# Shaping a nanobody against a DUF960 protein

The starting design is a 122-residue nanobody modelled against a DUF960 domain-containing protein from Sporomusaceae. All structures and binding effects here are computed rather than measured, and may be mistaken.

Target sequence: MFTSKWYATRGIATEVGLDIQLTLWSMIDKRKKIGIEVDYLQVFELSINSKDGISVQKVIHRQECPPAIATYFLPIIETPIEMTIWAMDSEEYCMMLLPEEY

Starting nanobody: EVQLVESGGGLVQAGGSLRLFCAASGFTFSDYNMAWLRQAPGKRREWVAMITSDGRTLYADSVKDRFTISRDNAKNTVSLQMNSLKPEDTAIYFCAAGSSNSFSLSEKTAHWGQGTQVTVSS

Structure prediction before any mutation:
């Protein structure tokens, strides 16, 4: 799972910074490294955590089968955003996309 | 001082090929993720291709199977081979560099070149 070439839709390429995209990819790799079987669909729920005037990118990384959830706070992300992003493995390639582009 | 200098742009007919180059200096090139972005008139800037410091590649779906990004750490260069060019590929192409340690390729923290024009005529 997630061993083929990575691609992104036009929506991702225009709306999501490369720092975010690389970080989401690394979360999938981390899940593999800790021994959790990765599902063909990885879901990232991006939100902005604001505290004391400081905005930090929050990402909830989840999958359905097997159920897994991880929460990240990412101060290295310069411009935090709010959206849902999917990554899907289609055997021949992997695609990062917005849910509405499915 | 960090510098990125793009070259290889020009006018080409649809179906043709171009190879873009980006020469980098002023940083430890092998520690950086490198990317090509493009901006057509009246459009938002979009990324096209990325190559990580460890050589992993990512592509926009719009250039799938047509463009190839590569890097030469000995020469501090990144290149973009563009095949089967379409009029829709007409844009200014920018090289960008961001540190792999921070996964930073944001517009504010990344280093950018001046851009090179690619024009694909029909």
């Amino acid at each position: 799972m997630f061993t083929s070439k990575w691609y992104a839709t036009r929506g991702i390429a225009t709306e999501v910074g490369l720092d975010i995209q690389l970080t989401l990819w690394s979360m999938i790799d981390k899940r593999k490294k800790i021994g959790i079987e990765v599902d063909y669909l990885q879901v990232f729920e991006l939100s902005i955590n604001s505290k004391d005037g400081i905005s930090v990118q929050k990402v909830i990384h989840r999958q359905e089968c097997p159920p897994a959830i991880a929460t990240y706070f990412l101060p290295i992300i310069e411009t935090p955003i709010e959206m849902t992003i999917w990554a899907m493995d289609s055997e021949e390639y992997c695609m990062m996309l917005l849910p509405e582009e499915y | 001082e960090v510098q990125l200098v793009e070259s290889g742009g020009g006018l080409v007919q649809a179906g043709g090929s171009l190879r873009l180059f980006c020469a980098a200096s002023g940083f430890t090139f092998s520690d950086y993720n490198m990317a090509w972005l493009r901006q057509a008139p009246g459009k938002r800037r979009e990324w096209v291709a990325m190559i990580t410091s460890d050589g992993r590649t990512l592509y926009a779906d719009s250039v799938k199977d047509r463009f190839t990004i590569s890097r030469d750490n000995a020469k501090n260069t990144v290149s973009l081979q563009m095949n089967s060019l379409k009029p829709e590929d007409t844009a200014i192409y920018f090289c960008a560099a961001g540190s792999s340690n921070s996964f930073s390729l944001s517009e504010k923290t990344a280093h950018w070149g001046q851009g090179t024009q690619v024009t694909v005529s029909s």

Numbering runs sequentially along each chain, not by an antibody scheme. The binder engages the target through its framework and two loops, CDR2 and CDR3. Its Y59 and D61 form backbone hydrogen bonds with the target strand spanning W6 to A8, while its L58 rests on W6. Binder W47, M50, F103 and L105 cover a hydrophobic helix face around target L18 and L22. Binder R44, E46 and R56 form salt bridges with target E15, R10 and D29, respectively, and the later part of CDR3 meets target E78.

## CDR3 and its neighbors

The first candidate swaps F to N at position 103 and S to D at position 106, and it outperforms the starting design in silico. Binder F103 lay against target L22 and I76, whereas N103 has no lasting partner. D106 trades the serine's hydrogen bond with target E78 for one with T79, and sits near the like charges of target D19 and E78. Binder S104 gains a hydrogen bond to D19, and K108 stops resting on E78. Lost packing and added repulsion do not readily explain a gain. Both swaps are carried forward.

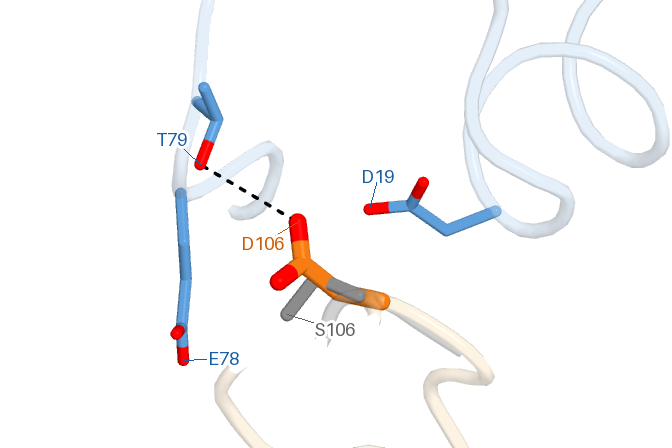
S to D at position 106, with the old side chain in gray, the new one in orange, and target D19, E78 and T79 in blue. The close-ups each come from a single predicted structure, whose polar contacts are dashed; the discussion ignores those that don't recur across predictions.

Next come N to I at position 33, S to G at position 104 and L to K at position 105. Computed binding drops sharply, and no reliable bound arrangement emerges, so only the old contacts offer clues. Binder N33, in CDR1, merely grazes target L22, but S104 bonds to target D19 and L105 covers L18. Glycine removes the bonding hydroxyl and lysine brings charge to a hydrophobic spot, either of which could be costly.

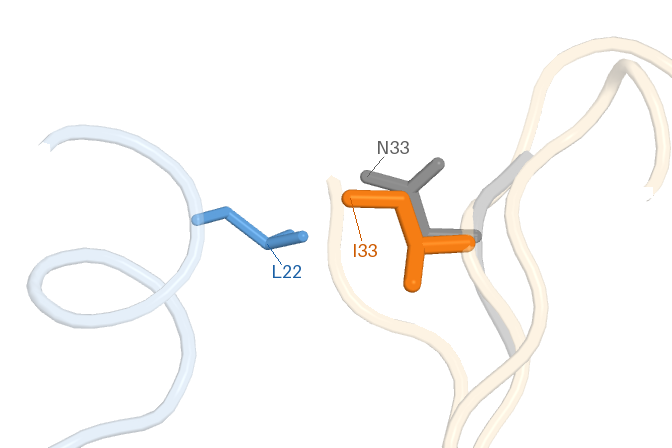
N to I at position 33, overlaid on the earlier design's pose, with target L22.

Swapping Y to W at position 59 and K to L at position 108 is expected to hurt badly. Binder Y59 pairs its backbone with target W6 and A8 and leans on Y7, while K108 only brushes target T79. The candidate cannot be placed with confidence. A larger ring might disturb the strand pairing, but its effect cannot be separated from the loss of the lysine.

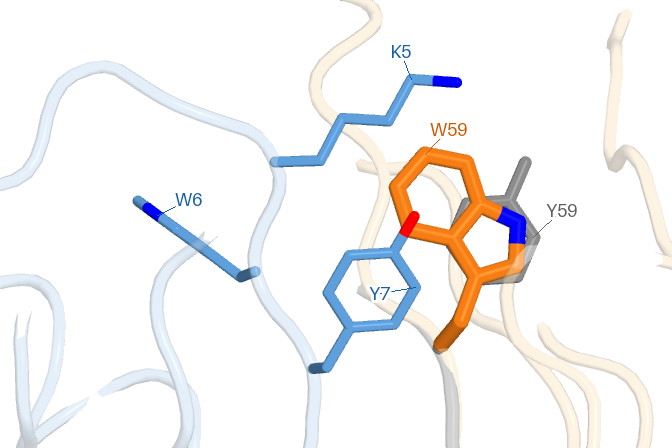
Y to W at position 59, overlaid on the earlier design's pose, with target K5, W6 and Y7.

With R to K at position 56 and D to K at position 106, the candidate ranks lower than the best design so far. Binder K56 keeps the arginine's contact with target W6 and forms a salt bridge to D29. K106 lies along target D19, I76 and E78 and bonds to the I76 backbone, replacing the aspartate's bond to T79. The charges look better matched, yet binder L58 loses target Q21, S104 loses D19 and T109 loses E78. Those losses may outweigh the local gains.

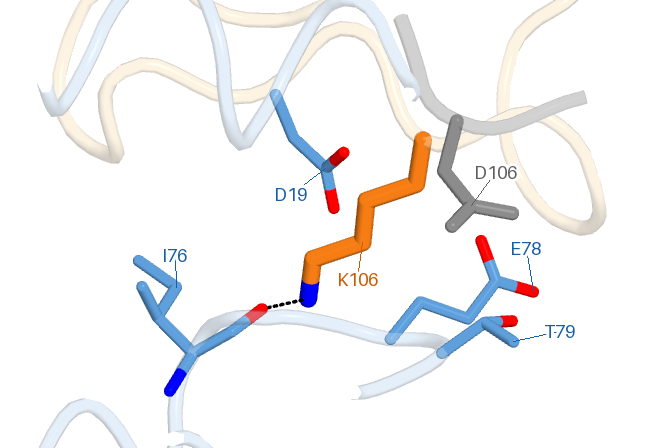
D to K at position 106, with target D19, I76, E78 and T79.

## The helix face and the acidic rim

Another candidate combines M to G at position 50, L to I at position 58 and L to M at position 105. It underperforms in silico. Binder M50 covered target L18 and L22, but glycine hardly reaches L18. L58, which by now touches target W6, Y7, Q21 and W25, gives way to an isoleucine touching W6 and L22. M105 still covers L18. Elsewhere, binder T52 picks up L22 and K64 loses target Y93. Thinner packing over the helix is a plausible cause.

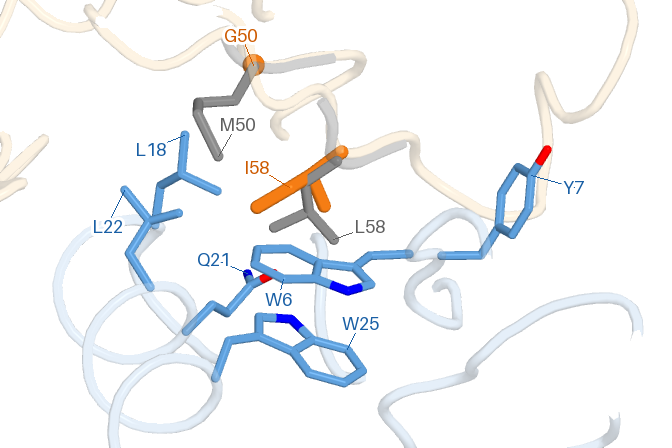
L to I at position 58 and M to G at position 50, with target W6, Y7, L18, Q21, L22 and W25.

A lone swap of K to R at position 108 is computed to be strongly unfavorable, leaving no trustworthy model of the complex. The charge is unchanged and the lysine only skimmed target T79, so the contacts do not explain it. Even a conservative swap can overturn a prediction.

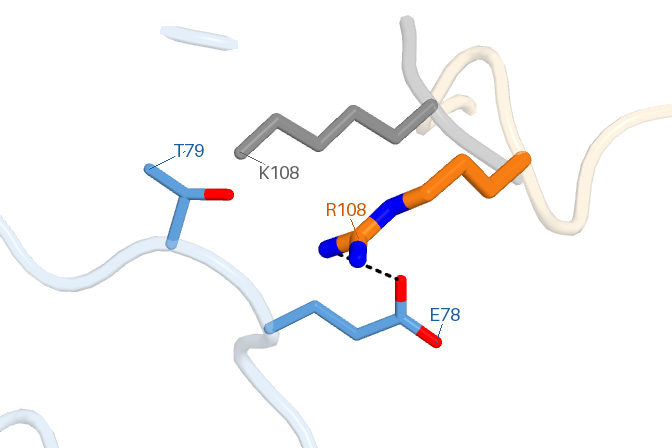
K to R at position 108, with target E78 and T79.

Changing M to W at position 50, D to K at position 106 and T to K at position 109 sends computed binding far down, and the binder's placement becomes uncertain. Tryptophan may be too bulky for the methionine's spot on target L18 and L22. The lysines replace binder D106, bonded to target T79, and T109, resting on E78. Adding positive charge near this acidic rim is not enough to carry the combination.

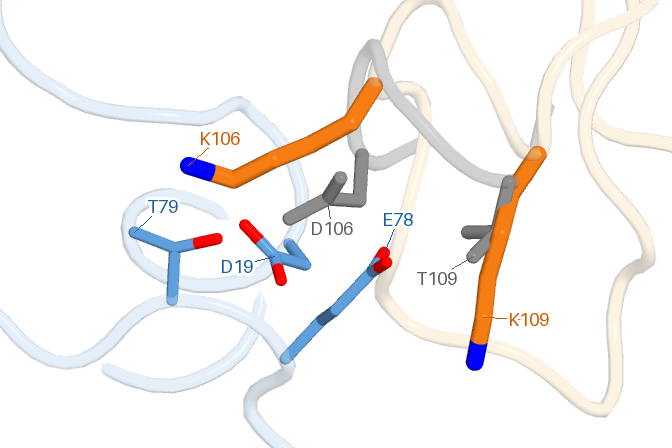
D to K at position 106 and T to K at position 109, with target D19, E78 and T79.

The next candidate carries R to E at position 56, T to V at position 57 and S to D at position 104, and ranks far lower. Beforehand, binder R56 rests on target W6, T57 grazes it, and S104 bonds to target D19. No dependable new pose is available to compare. Repulsion is a reasonable guess, since D104 would face D19 and E56 could lie near target D29.

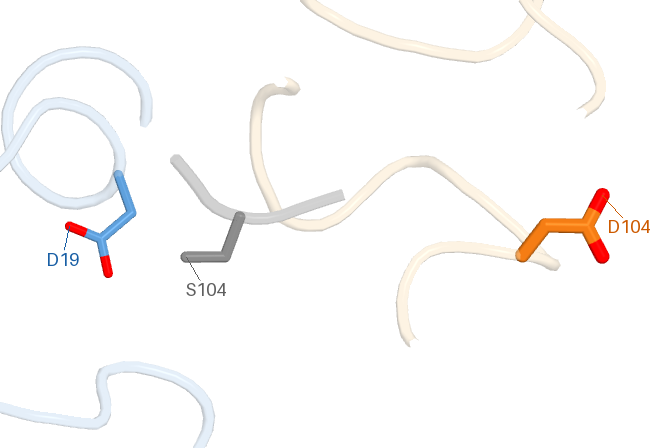
S to D at position 104, overlaid on the earlier design's pose, with target D19.

Together, S to Y at position 102 and T to I at position 109 are expected to hurt greatly, and the model settles on no clear complex. Binder S102 has no stable contact to lose, though tyrosine needs much more room. Isoleucine keeps the branched shape of T109 but removes its hydroxyl, which may suit the charged target E78 poorly.

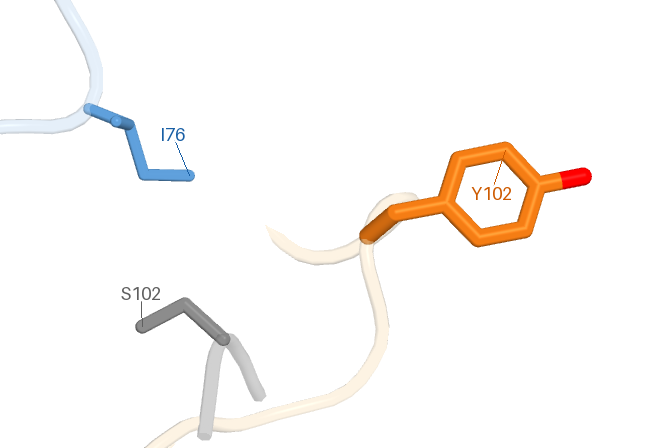
S to Y at position 102, overlaid on the earlier design's pose, with target I76.

## CDR2 between strand and helix

Pairing L to I at position 58 with T to I at position 109 underperforms by a wide margin in silico. Binder L58 spans target W6 and Y7 on the strand and Q21 and W25 on the helix, while T109 meets E78. Isoleucine branches closer to the backbone than leucine and may bridge that gap less well. Without a credible pose, neither swap can be singled out.

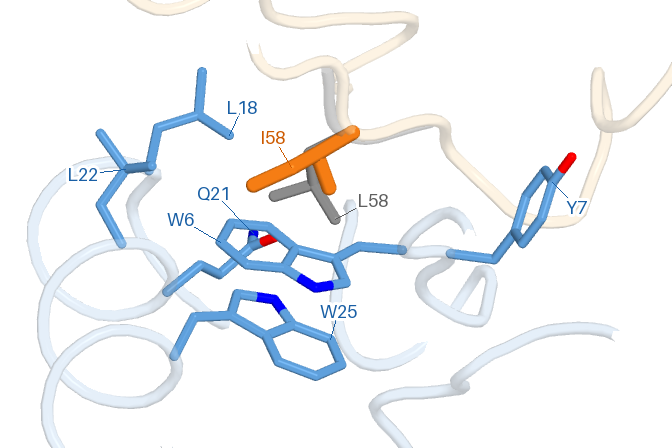
L to I at position 58, overlaid on the earlier design's pose, with target W6, Y7, L18, Q21, L22 and W25.

The same sites then take L to H at position 58 and T to N at position 109. This pair is computed to be very unfavorable, and its contacts cannot be read reliably. Histidine is more polar than leucine and may fit poorly among target W6, Y7 and W25, while asparagine changes the shape presented to target E78.

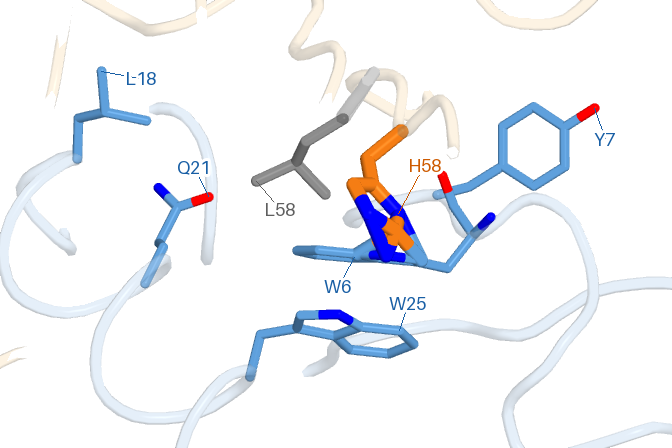
L to H at position 58, with target W6, Y7, L18, Q21 and W25.

With M to V at position 50 alone, computed binding goes up. Valine touches target L18 and L22 just as methionine did, using a shorter, less flexible side chain. The surrounding contacts shift: binder T57 gains a backbone hydrogen bond with target W6, and R56 bonds to the backbone of target F2 while approaching the like charge of K32. The salt bridges of binder R44 and E46 vanish, as does the close approach of binder R38 to target R10. A compact hydrophobic residue may let CDR2 settle against the strand. V50 joins the best design so far.

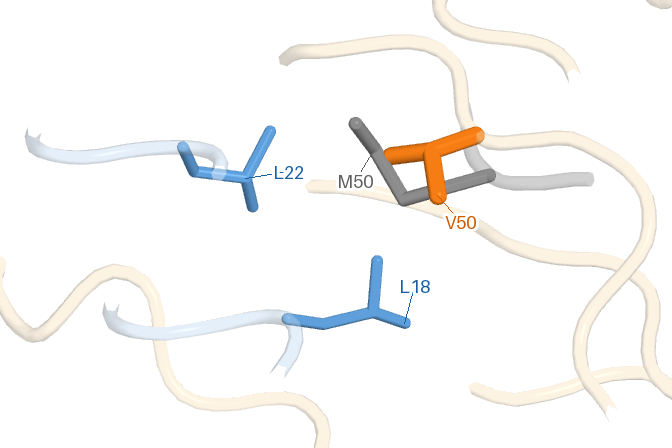
M to V at position 50, with target L18 and L22.

On that background come L to Y at position 58, D to G at position 106 and T to S at position 109, and the candidate ranks far higher. Binder Y58 keeps the leucine's contacts with target W6, Y7 and W25, adds A8, L18, Q21 and L22, and hydrogen bonds to Q21. A ring tipped with a hydroxyl suits this mostly hydrophobic groove with its polar glutamine.

In CDR3, G106 removes a negative charge near target D19 and scarcely contacts the target. Binder T109 had lost steady contact by this stage, whereas S109 bonds to target E78 through both backbone and side chain. The backbones of binder E107 and K108 also bond to E78, and L105 reaches target L22. Binder R56 is no longer close to target K32, and N103 loses a bond it had acquired with target T23. Both groove and loop plausibly contribute, and all three swaps are carried forward.

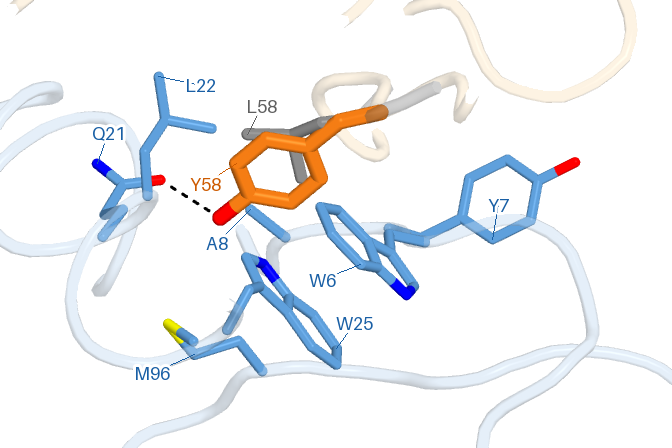
L to Y at position 58, with target W6, Y7, A8, Q21, L22, W25 and M96.

## The strand edge, the groove and target E78

Swapping T to W at position 57, Y to M at position 59 and K to N at position 108 is expected to hurt. Binder W57 keeps the backbone bond to target W6 and adds contact with K5. M59 preserves the tyrosine's backbone bonds and its contact with target Y7. N108 retains a backbone bond to target E78 but loses the lysine's packing there. So little changes that the contacts give no clear explanation.

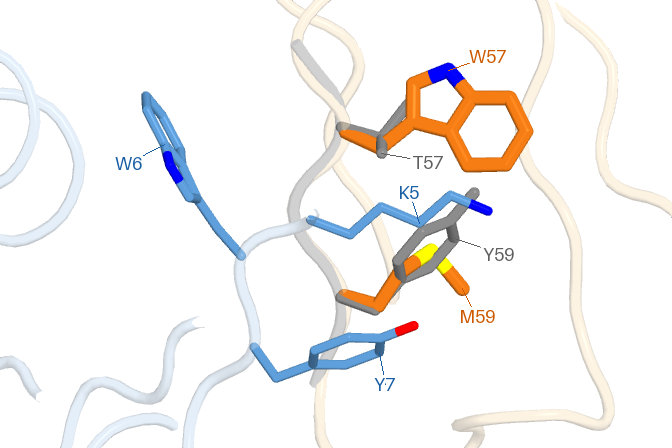
Y to M at position 59 and T to W at position 57, with target K5, W6 and Y7.

A candidate with Y to W at position 58 and S to G at position 109 ranks far lower than the best design so far. Binder W58 still touches target W6, L22 and W25, but gives up Y7, A8, L18 and Q21, including the hydrogen bond. G109 keeps only the backbone bond to target E78. Binder V50 loses L22 and T57 loses its bond to W6, although D61 gains contact with target M95. The larger ring may seat CDR2 poorly, and the missing serine hydroxyl could add to the cost.

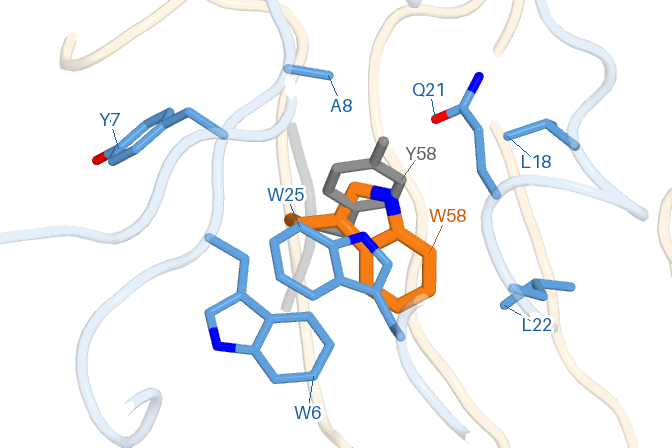
Y to W at position 58, with target W6, Y7, A8, L18, Q21, L22 and W25.

On its own, K to N at position 108 leaves computed binding about level, and the swap is not kept. The backbone bond to target E78 persists, and a side-chain hydrogen bond replaces the lysine's packing, apparently an even trade. This suggests that the earlier decline with N108 involved the swaps at position 57, 59 or both.

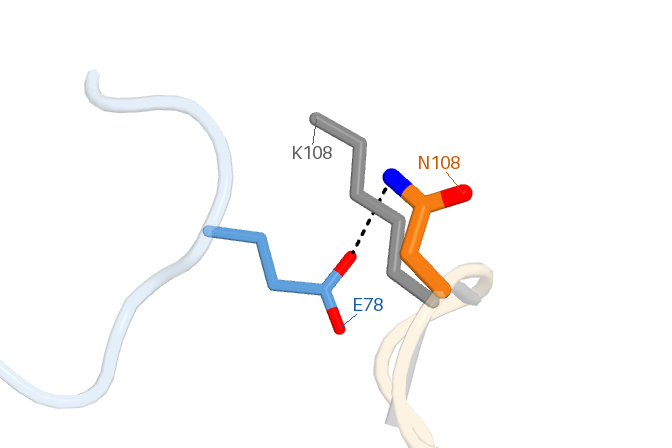
K to N at position 108, with target E78.

## The whole interface

The best design overall is: EVQLVESGGGLVQAGGSLRLFCAASGFTFSDYNMAWLRQAPGKRREWVAVITSDGRTYYADSVKDRFTISRDNAKNTVSLQMNSLKPEDTAIYFCAAGSSNSNSLGEKSAHWGQGTQVTVSS

It differs from the start by V50, Y58, N103, G106 and S109, ranks far higher in silico, and has a confidently predicted interface.

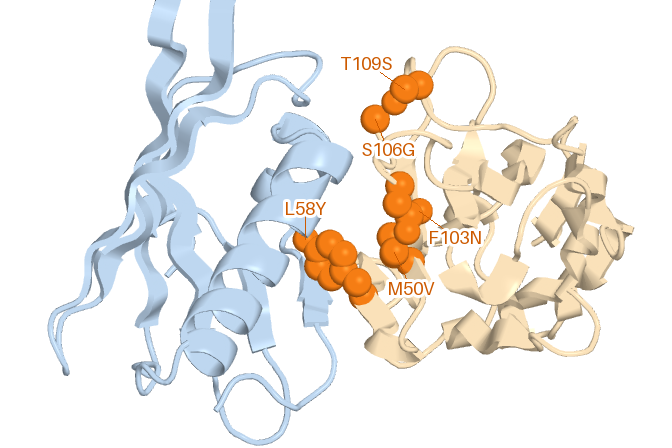
The final complex, with the target in pale blue, the binder in pale orange and side chains that differ from the start as orange spheres.

The predictions favor a binder that pairs its backbone with the target's W6 to A8 strand, through positions 57, 59 and 61, and covers the neighboring helix face with W47, a compact hydrophobic residue at 50 and leucine at 105. Valine at 50 is the only gain isolated by a single swap. At 58 they favor tyrosine, which spans strand and helix and bonds to target Q21. Near target E78 they favor small residues, glycine at 106 and serine at 109, in a loop that offers backbone and hydroxyl hydrogen bonds. Position 108 accepts lysine or asparagine in the final setting, whereas arginine fares badly in an earlier one.

The predictions disfavor candidates with glycine or tryptophan at 50, with isoleucine, histidine or tryptophan at 58, or with a larger residue or glycine at 109. The same holds for replacing S104 and for placing lysine at 105 or 106, despite the nearby target acids. These warnings come from combined swaps, so each is a reason for caution and not a verdict on one residue.